What a saposin-type surface asks of a small helical binder

The surface we begin with is a largely greasy patch formed by helices, with a few polar and acidic side chains along one side. It belongs to a Saposin B-type domain-containing protein from the copepod Tigriopus californicus, and the binder laid across it is a 69-residue minibinder of three helices. Everything in this talk, structures and rankings alike, was computed; nothing was measured in an assay, and whether any of these designs truly binds is unknown.

The target sequence: MKTSAVFLLALVASTMAVPHHSNMKALSQARIDVFCDICQVLIQDLDDFITDDTTEGDILGFLENICVPLGLIGLEDICRSFIEEYGPDIIDQLVNENLSPSLLCGPQGLGICDA

The starting binder: QPLSFPEQVLRIIDELEPIFVRHARRTGQDPEEVRRLINELRENYEKTGNFAGFLRQYLKIYKKFMGPQ

In the starting model, the binder's first and third helices met the target. On the third, Phe51, Ala52 and Leu55 gathered around target Asp37, with Phe51 also reaching target Leu27 and Leu75. Arg56 hydrogen-bonded to target Gln44. Tyr58 hydrogen-bonded to the backbone of target Pro69 and lay against Ile73, while Leu59 and Tyr62 covered Pro69 together with Val41 and Leu72 respectively. From the first helix, Leu16 and Phe20 met target Leu72, and Ile12 touched Met24, Leu27 and Ile73. Each candidate below carried one or more replacements and was compared with the parent, meaning the best design so far.

The first candidate combined Glu32Asp, on the second helix, with Ala52Leu, on the third. It ranked higher and became the parent. Residue 32 had no steady target contact in either version. Alanine 52 had touched only target Asp37; leucine kept that and added Gln40. The longer aliphatic side chain probably covered more surface, though the pair was tested together and Arg56 lost its contact with Gln44.

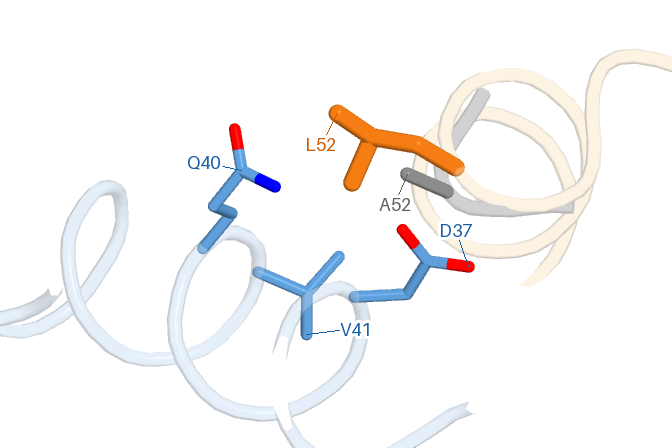
Ala52Leu near target Asp37, Gln40 and Val41, with the old side chain gray, the new one orange and the target's residues blue. In every panel, a dashed line is a polar contact in that particular model; a bond that most other predictions lack is treated as absent in the text.

Next came Phe5Tyr, Gln8Ser and Glu15Leu on the first helix, with Met66Ile near the end of the third. This candidate ranked far lower, so the parent stayed. The binder shifted: residue 5 moved from target Leu27 to Phe7, and residue 8 left Ala26 and Leu27 for a light touch on Ala10. Leu15 lost the slight contacts glutamate had made with Asn23 and Met24, and Phe51 came away from Asp37. Four replacements at once leave the cause open.

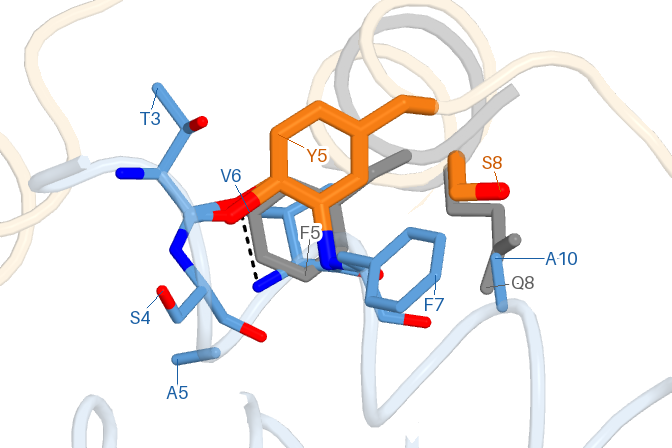
Phe5Tyr and Gln8Ser, with the old binder laid onto the new pose, near target residues Thr3 to Phe7 and Ala10.

Leu16Tyr on the first helix was then paired with Leu52Gln on the third. The pair was predicted to be strongly deleterious, and the parent was kept. Yet Tyr16 still met target Leu72 and Ile73, Gln52 still met Asp37 and Gln40, and Arg56 even regained its hydrogen bond to Gln44. The contacts don't explain the drop. Both replacements brought polar groups to places where leucine had been, which may have cost something.

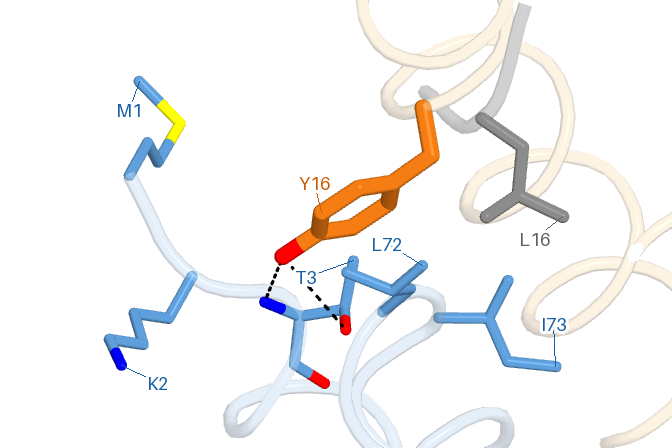
Leu16Tyr, with the old binder laid onto the new pose, near target Met1, Lys2, Thr3, Leu72 and Ile73.

Another candidate carried Val9Ala on the first helix and Tyr58Met on the third. It ranked far lower and was dropped. In the parent, Val9 made only slight contact with target Leu27, whereas Tyr58 hydrogen-bonded to the backbone of Pro69 and rested on Ile73. The new model was too uncertain to read contacts from. Methionine has no hydroxyl with which to replace that hydrogen bond, a likely part of the problem.

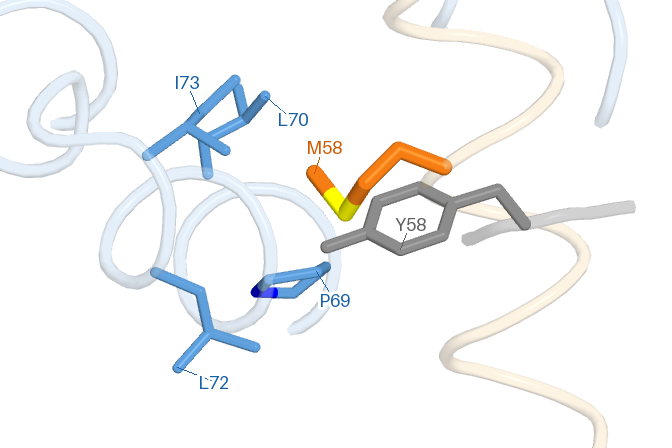
Tyr58Met near target Pro69, Leu70, Leu72 and Ile73.

Glu15Ala, on the first helix, and Leu55Asp, on the third, went in together. The prediction was strongly deleterious, and the parent held its place. Glu15 had only grazed target Asn23 and Met24, but Leu55 had sat against Asp37. No dependable placement came out for the new version. An aspartate brought close to the target's own aspartate would be expected to repel it, which may be why.

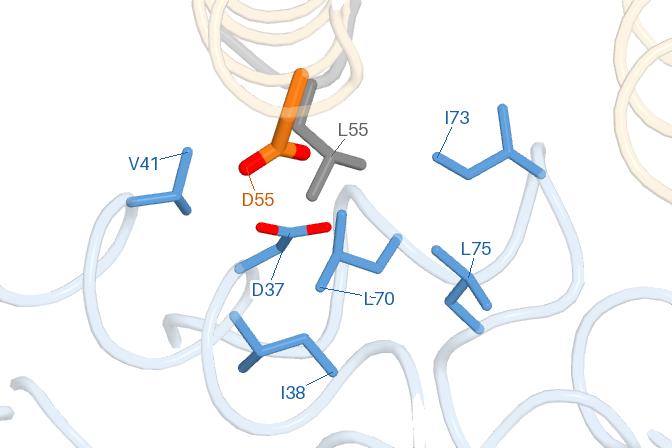
Leu55Asp, laid onto the earlier design's pose, near target Asp37, Ile38, Val41, Leu70, Ile73 and Leu75.

The following candidate had Gln8Trp on the first helix and Phe54Glu, Tyr58Phe and Tyr62Trp on the third. It ranked far lower than the parent, which remained in place. The parent's Phe54 and Tyr58 both lay on target Ile73, Tyr58 also held the Pro69 backbone, and Tyr62 covered Pro69 and Leu72. The new arrangement couldn't be trusted. A charged glutamate is a poor match for isoleucine, and phenylalanine lacks tyrosine's hydroxyl, but neither effect was isolated.

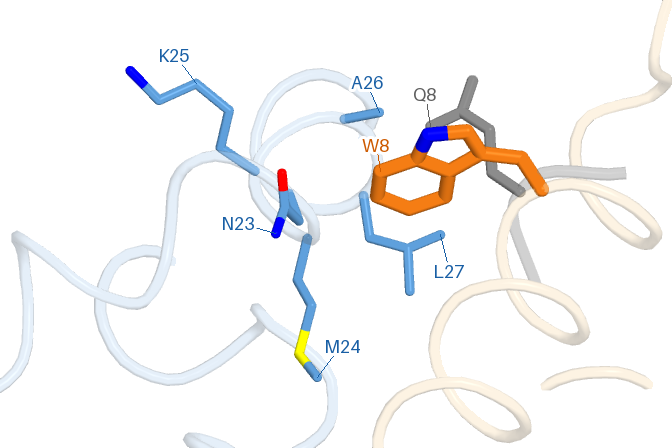
Gln8Trp, laid onto the earlier design's pose, near target residues Asn23 to Leu27.

Leu59Ala and Met66Gln, both on the third helix, came next. Together they were predicted to be strongly deleterious, and the parent was unchanged. Leucine 59 had covered target Val41 and Pro69; alanine left only a light touch on Val41 and Gln44. Gln66 lost a slight contact with Leu72. The binder shifted, with Phe51 and Leu55 both leaving Asp37, while Ile12, Glu15 and Arg56 found new partners in Leu8, Ser4 and Gln44. The small alanine probably left greasy surface uncovered.

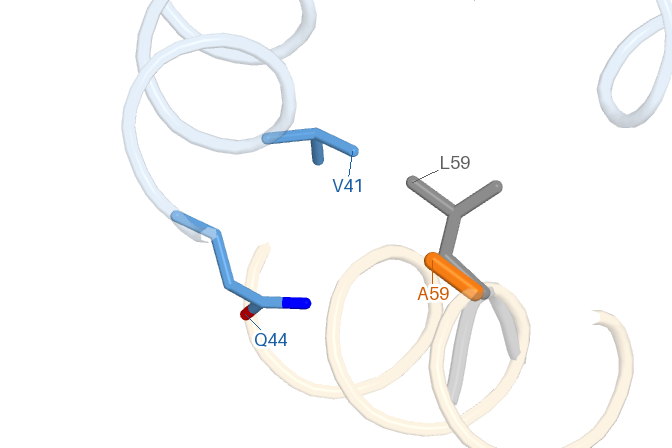
Leu59Ala, with the old binder laid onto the new pose, near target Val41 and Gln44.

Then four replacements arrived together: Ile12Thr on the first helix, Asp30Ser in a loop, and Leu52Val and Met66Phe on the third helix. This candidate ranked higher and became the new parent. Thr12 kept target Ile73 but gave up Leu27, and Val52 held both Asp37 and Gln40. Residue 30 touched nothing on the target. Phe66 now sat firmly on Leu72, where methionine had made slight contact. That larger aromatic surface may have helped, even though Phe54 lost Ile73 and Leu55 lost Asp37.

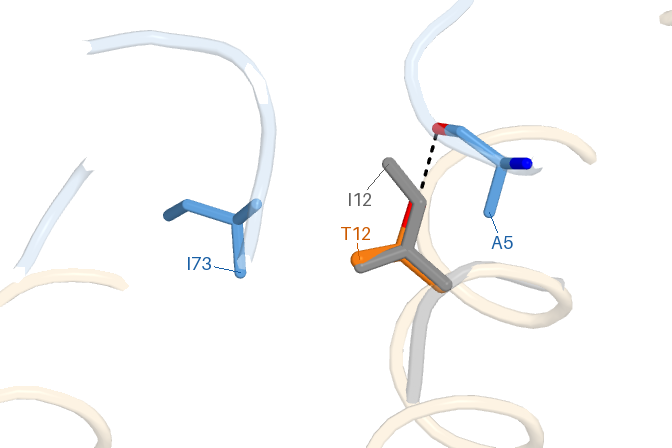
Ile12Thr, with the old binder laid onto the new pose, near target Ala5 and Ile73.

Against that parent stood Thr12Glu and Arg26Lys on the first helix, with Lys63Arg and Phe66Met on the third. The set ranked lower, and the parent stayed. Glu12 still met target Ile73, and Arg63 kept the salt bridge to Asp45 that lysine had made. Residue 26 had no steady target contact. Met66 fell back to a slight touch on Leu72, and the binder shifted. A charge beside isoleucine and a weaker grip on leucine are both plausible costs.

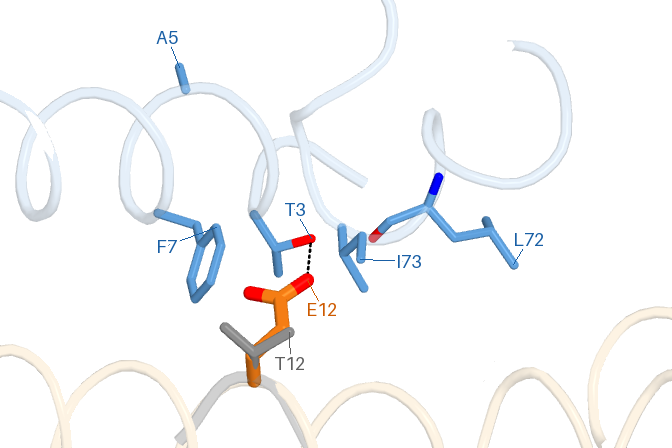
Thr12Glu near target Thr3, Ala5, Phe7, Leu72 and Ile73.

Another foursome followed: Gln8Trp and Arg11His on the first helix, Leu59Phe and Lys63Tyr on the third. It was predicted to be neutral, so the parent was retained. Phe59 kept target Val41 and Pro69 and added Ile66 and Leu70. Tyr63 gave up the salt bridge to Asp45 and lay on Pro69 instead. Trp8 traded Phe7 for slight contact with Leu8 and Ile73, and His11 lost a faint touch on Thr3. Gains in greasy contact may simply have offset the losses.

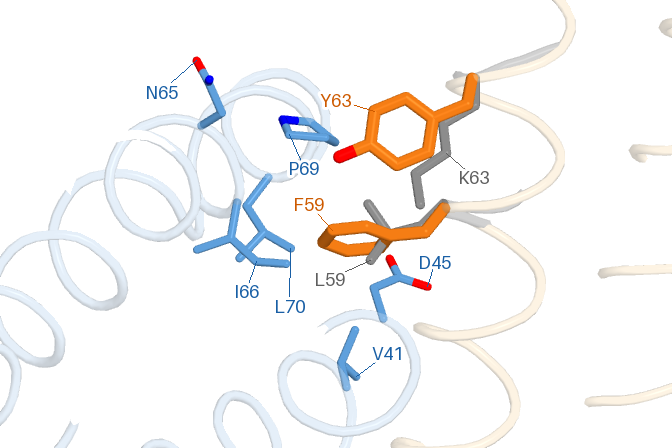
Leu59Phe and Lys63Tyr near target Val41, Asp45, Asn65, Ile66, Pro69 and Leu70.

All four changes in the next candidate lay on the third helix: Phe51His, Arg56Gln, Tyr62Phe and Phe66Trp. It ranked far lower, and nothing was carried forward. In the parent, Phe51 rested on target Leu75, Arg56 hydrogen-bonded to Gln44 and the backbone of Gln40, Tyr62 covered Pro69 and Leu72, and Phe66 sat on Leu72. The replacement version had no reliable pose. Histidine is more polar than phenylalanine and probably suits Leu75 less, but the blame can't be divided.

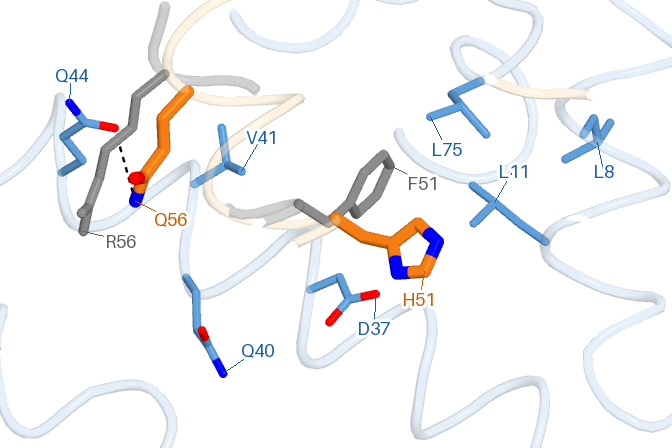
Arg56Gln and Phe51His near target Leu8, Leu11, Asp37, Gln40, Val41, Gln44 and Leu75.

Phe5Pro, Glu15Ala and Leu16Val on the first helix were joined by Tyr58Trp on the third. The prediction was strongly deleterious, and the parent stood. Pro5 lay on target Phe7, and Ala15 lost faint touches on Thr3 and Ser4. The shorter Val16 kept Leu72 but lost Ile73, perhaps because it reaches less far. Trp58 kept its hydrogen bond to the Pro69 backbone and its place on Ile73, but swapped packing on Pro69 for Leu72. Phe54 regained Ile73, evidently not enough to compensate.

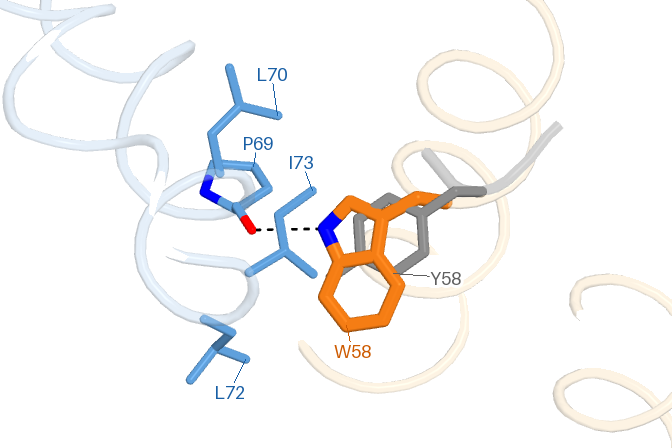
Tyr58Trp near target Pro69, Leu70, Leu72 and Ile73.

Arg11Met and His23Gln, on the first helix, were combined with Val52Leu and Lys63Ala on the third. This candidate ranked higher and became the parent. Leu52 met the same target residues as valine, Asp37 and Gln40. Ala63 gave up the salt bridge to Asp45, Met11 lost a faint touch on Thr3, and residue 23 had no steady contact before or after. Leu55 returned to Asp37. The contacts explain the gain only in part, but the salt bridge was evidently dispensable in this setting.

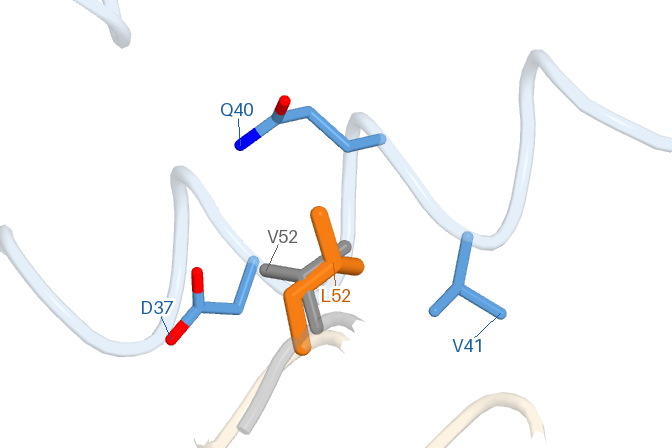
Val52Leu near target Asp37, Gln40 and Val41.

Thr12Leu on the first helix was next paired with Phe51Tyr on the third. The pair ranked far lower, leaving the parent as it was. Leu12 kept target Ile73 and gained Val6 and Leu9, so more greasy contact there did not rescue the design. Tyr51, meanwhile, held Asp37 and Leu75 only lightly, where phenylalanine had been firm. The added hydroxyl may fit poorly in that spot, though the two changes weren't separated.

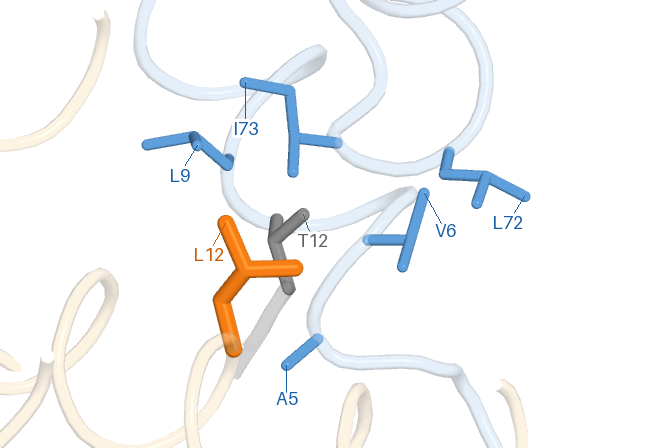
Thr12Leu near target Ala5, Val6, Leu9, Leu72 and Ile73.

Met11Ile on the first helix, Ser30Asp and Gly49Glu in loops, and Tyr62Trp on the third helix made up another candidate. Its predicted effect was neutral, and the parent was kept. Residues 11, 30 and 49 had no steady target contact in either version. Trp62 stayed on target Pro69 but let go of Leu72. Another large aromatic apparently served nearly as well here.

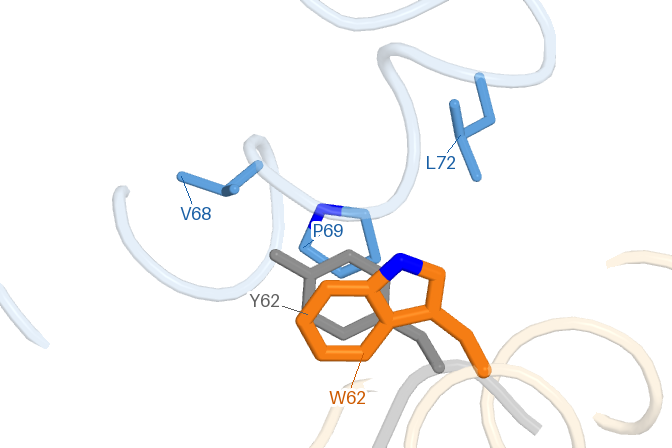
Tyr62Trp near target Val68, Pro69 and Leu72.

The next set was Leu3Phe in the leading loop, Leu16Met on the first helix, and Phe51Ile and Leu52Ala on the third. It ranked far lower and was set aside. Residue 3 touched nothing on the target. Met16 lost both Leu72 and Ile73, Ile51 lost Leu75 and only grazed Asp37, and Ala52 gave up Gln40 while keeping Asp37. The binder also shifted. Smaller side chains at 51 and 52 probably covered less of the target.

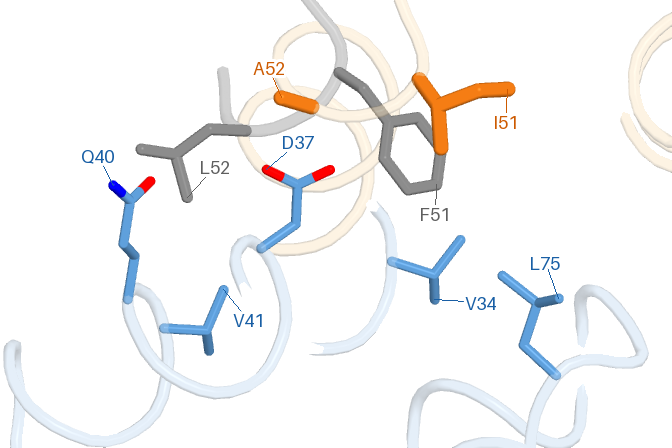
Leu52Ala and Phe51Ile near target Val34, Asp37, Gln40, Val41 and Leu75.

Four third-helix replacements came after that: Phe51Leu, Leu52Val, Arg56Lys and Tyr62Asn. They were predicted to be strongly deleterious together, and the parent remained. It had Phe51 on target Asp37 and Leu75, Leu52 on Asp37 and Gln40, Arg56 hydrogen-bonded to Gln44, and Tyr62 on Pro69 and Leu72. The altered version gave no trustworthy pose. Asparagine is smaller and more polar than tyrosine, a likely handicap against proline and leucine, but only one of several candidates for blame.

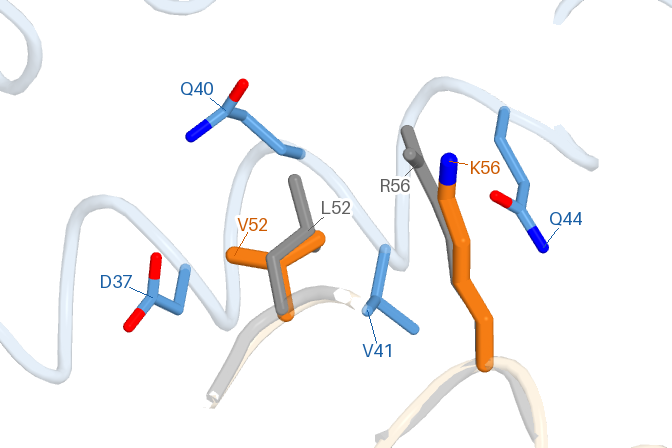
Arg56Lys and Leu52Val, laid onto the earlier design's pose, near target Asp37, Gln40, Val41 and Gln44.

Met11Glu and Phe20Ile, on the first helix, then joined Tyr58Arg and Leu59Phe on the third. This candidate ranked far lower, and the parent was untouched. Phe20 had rested on target Leu72, Tyr58 had held the Pro69 backbone while covering Pro69 and Ile73, and Leu59 had also lain on Pro69. Again the new pose was unreliable. Putting a charged arginine in place of tyrosine on this greasy patch is a plausible cause, not a proven one.

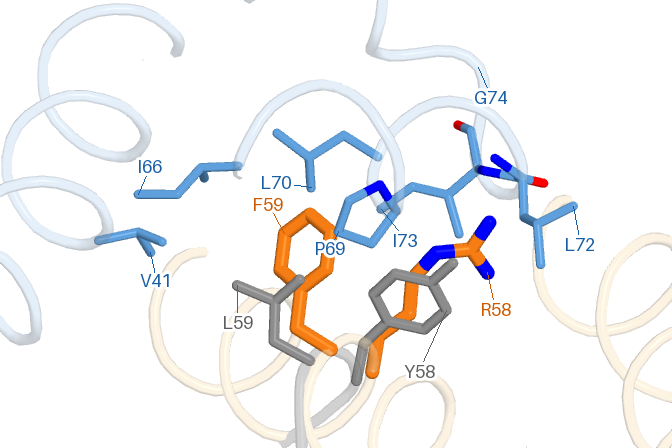
Leu59Phe and Tyr58Arg, laid onto the earlier design's pose, near target Val41, Ile66, Pro69, Leu70, Leu72, Ile73 and Gly74.

Leu3Ile in the leading loop was paired with Tyr58Trp on the third helix. The result ranked far lower, so the parent stayed. Residue 3 had no steady target contact either way, which points towards position 58. Trp58 kept the hydrogen bond to the target's Pro69 backbone and the contact with Ile73, but again exchanged packing on Pro69 for Leu72. The binder shifted, Phe66 lost Leu72, and Leu59 gained Val41 and Ile66. The bulkier ring may have forced that rearrangement.

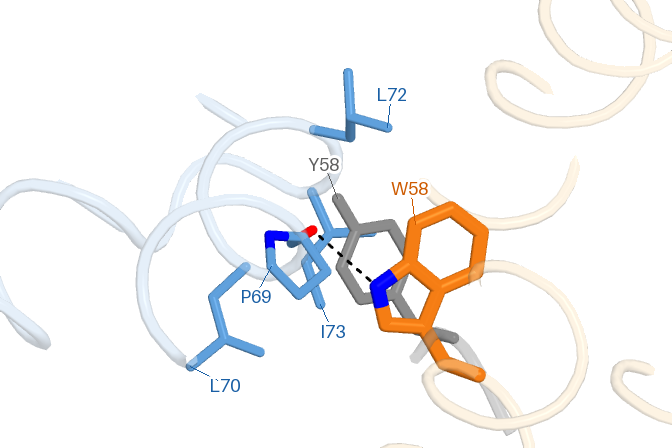
Tyr58Trp near target Pro69, Leu70, Leu72 and Ile73.

That leaves the candidate with Arg11Met, His23Gln, Val52Leu and Lys63Ala as the overall best. It ranked far higher than the starting design, and its predicted interface was a confident one. It differs from the start by Arg11Met, Ile12Thr, His23Gln, Asp30Ser, Glu32Asp, Ala52Leu, Lys63Ala and Met66Phe.

The best design: QPLSFPEQVLMTIDELEPIFVRQARRTGQSPDEVRRLINELRENYEKTGNFLGFLRQYLKIYAKFFGPQ

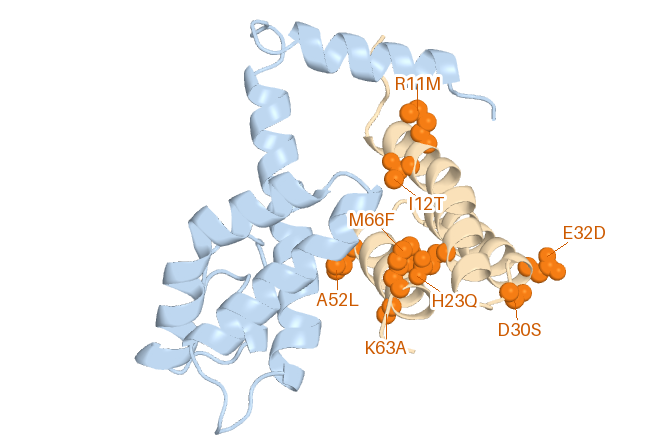
The whole final complex, target pale blue and binder pale orange, with the side chains that differ from the start shown as orange spheres.

So what does this target want from a binder? The predictions favor a third helix that carries most of the interface. At 58 they favor tyrosine, which hydrogen-bonds to the target's Pro69 backbone and covers Pro69 and Ile73; methionine, phenylalanine, tryptophan and arginine all appeared in candidates that ranked far lower, and tryptophan did so twice. At 51 they favor phenylalanine against Asp37 and Leu75, since histidine, tyrosine, isoleucine and leucine all came with large drops, though never alone.

Position 52 seems to want a mid-sized aliphatic side chain, leucine or valine, beside Asp37 and Gln40. Leucine also looks best at 16, over Leu72 and Ile73, and at 55, where an acid would face Asp37. At 59, leucine is the safe choice and alanine looks too small; phenylalanine gave mixed results. An aromatic suits 62, with tyrosine the steadiest, and phenylalanine at 66 covers Leu72 well. Arginine at 56, reaching Gln44, is worth keeping, since both glutamine and lysine came in failing sets. Threonine at 12 was carried by the best design, while glutamate and leucine there came with losses.

What to avoid, on these predictions, is charge on the greasy patch around Pro69, Leu72 and Ile73, shrinking the side chains that cover it, and counting contacts as if each were a gain. The salt bridge to Asp45 could be given up, and extra contacts near the target's start did not rescue a candidate. Most replacements were tested in company, so these are leanings rather than rules.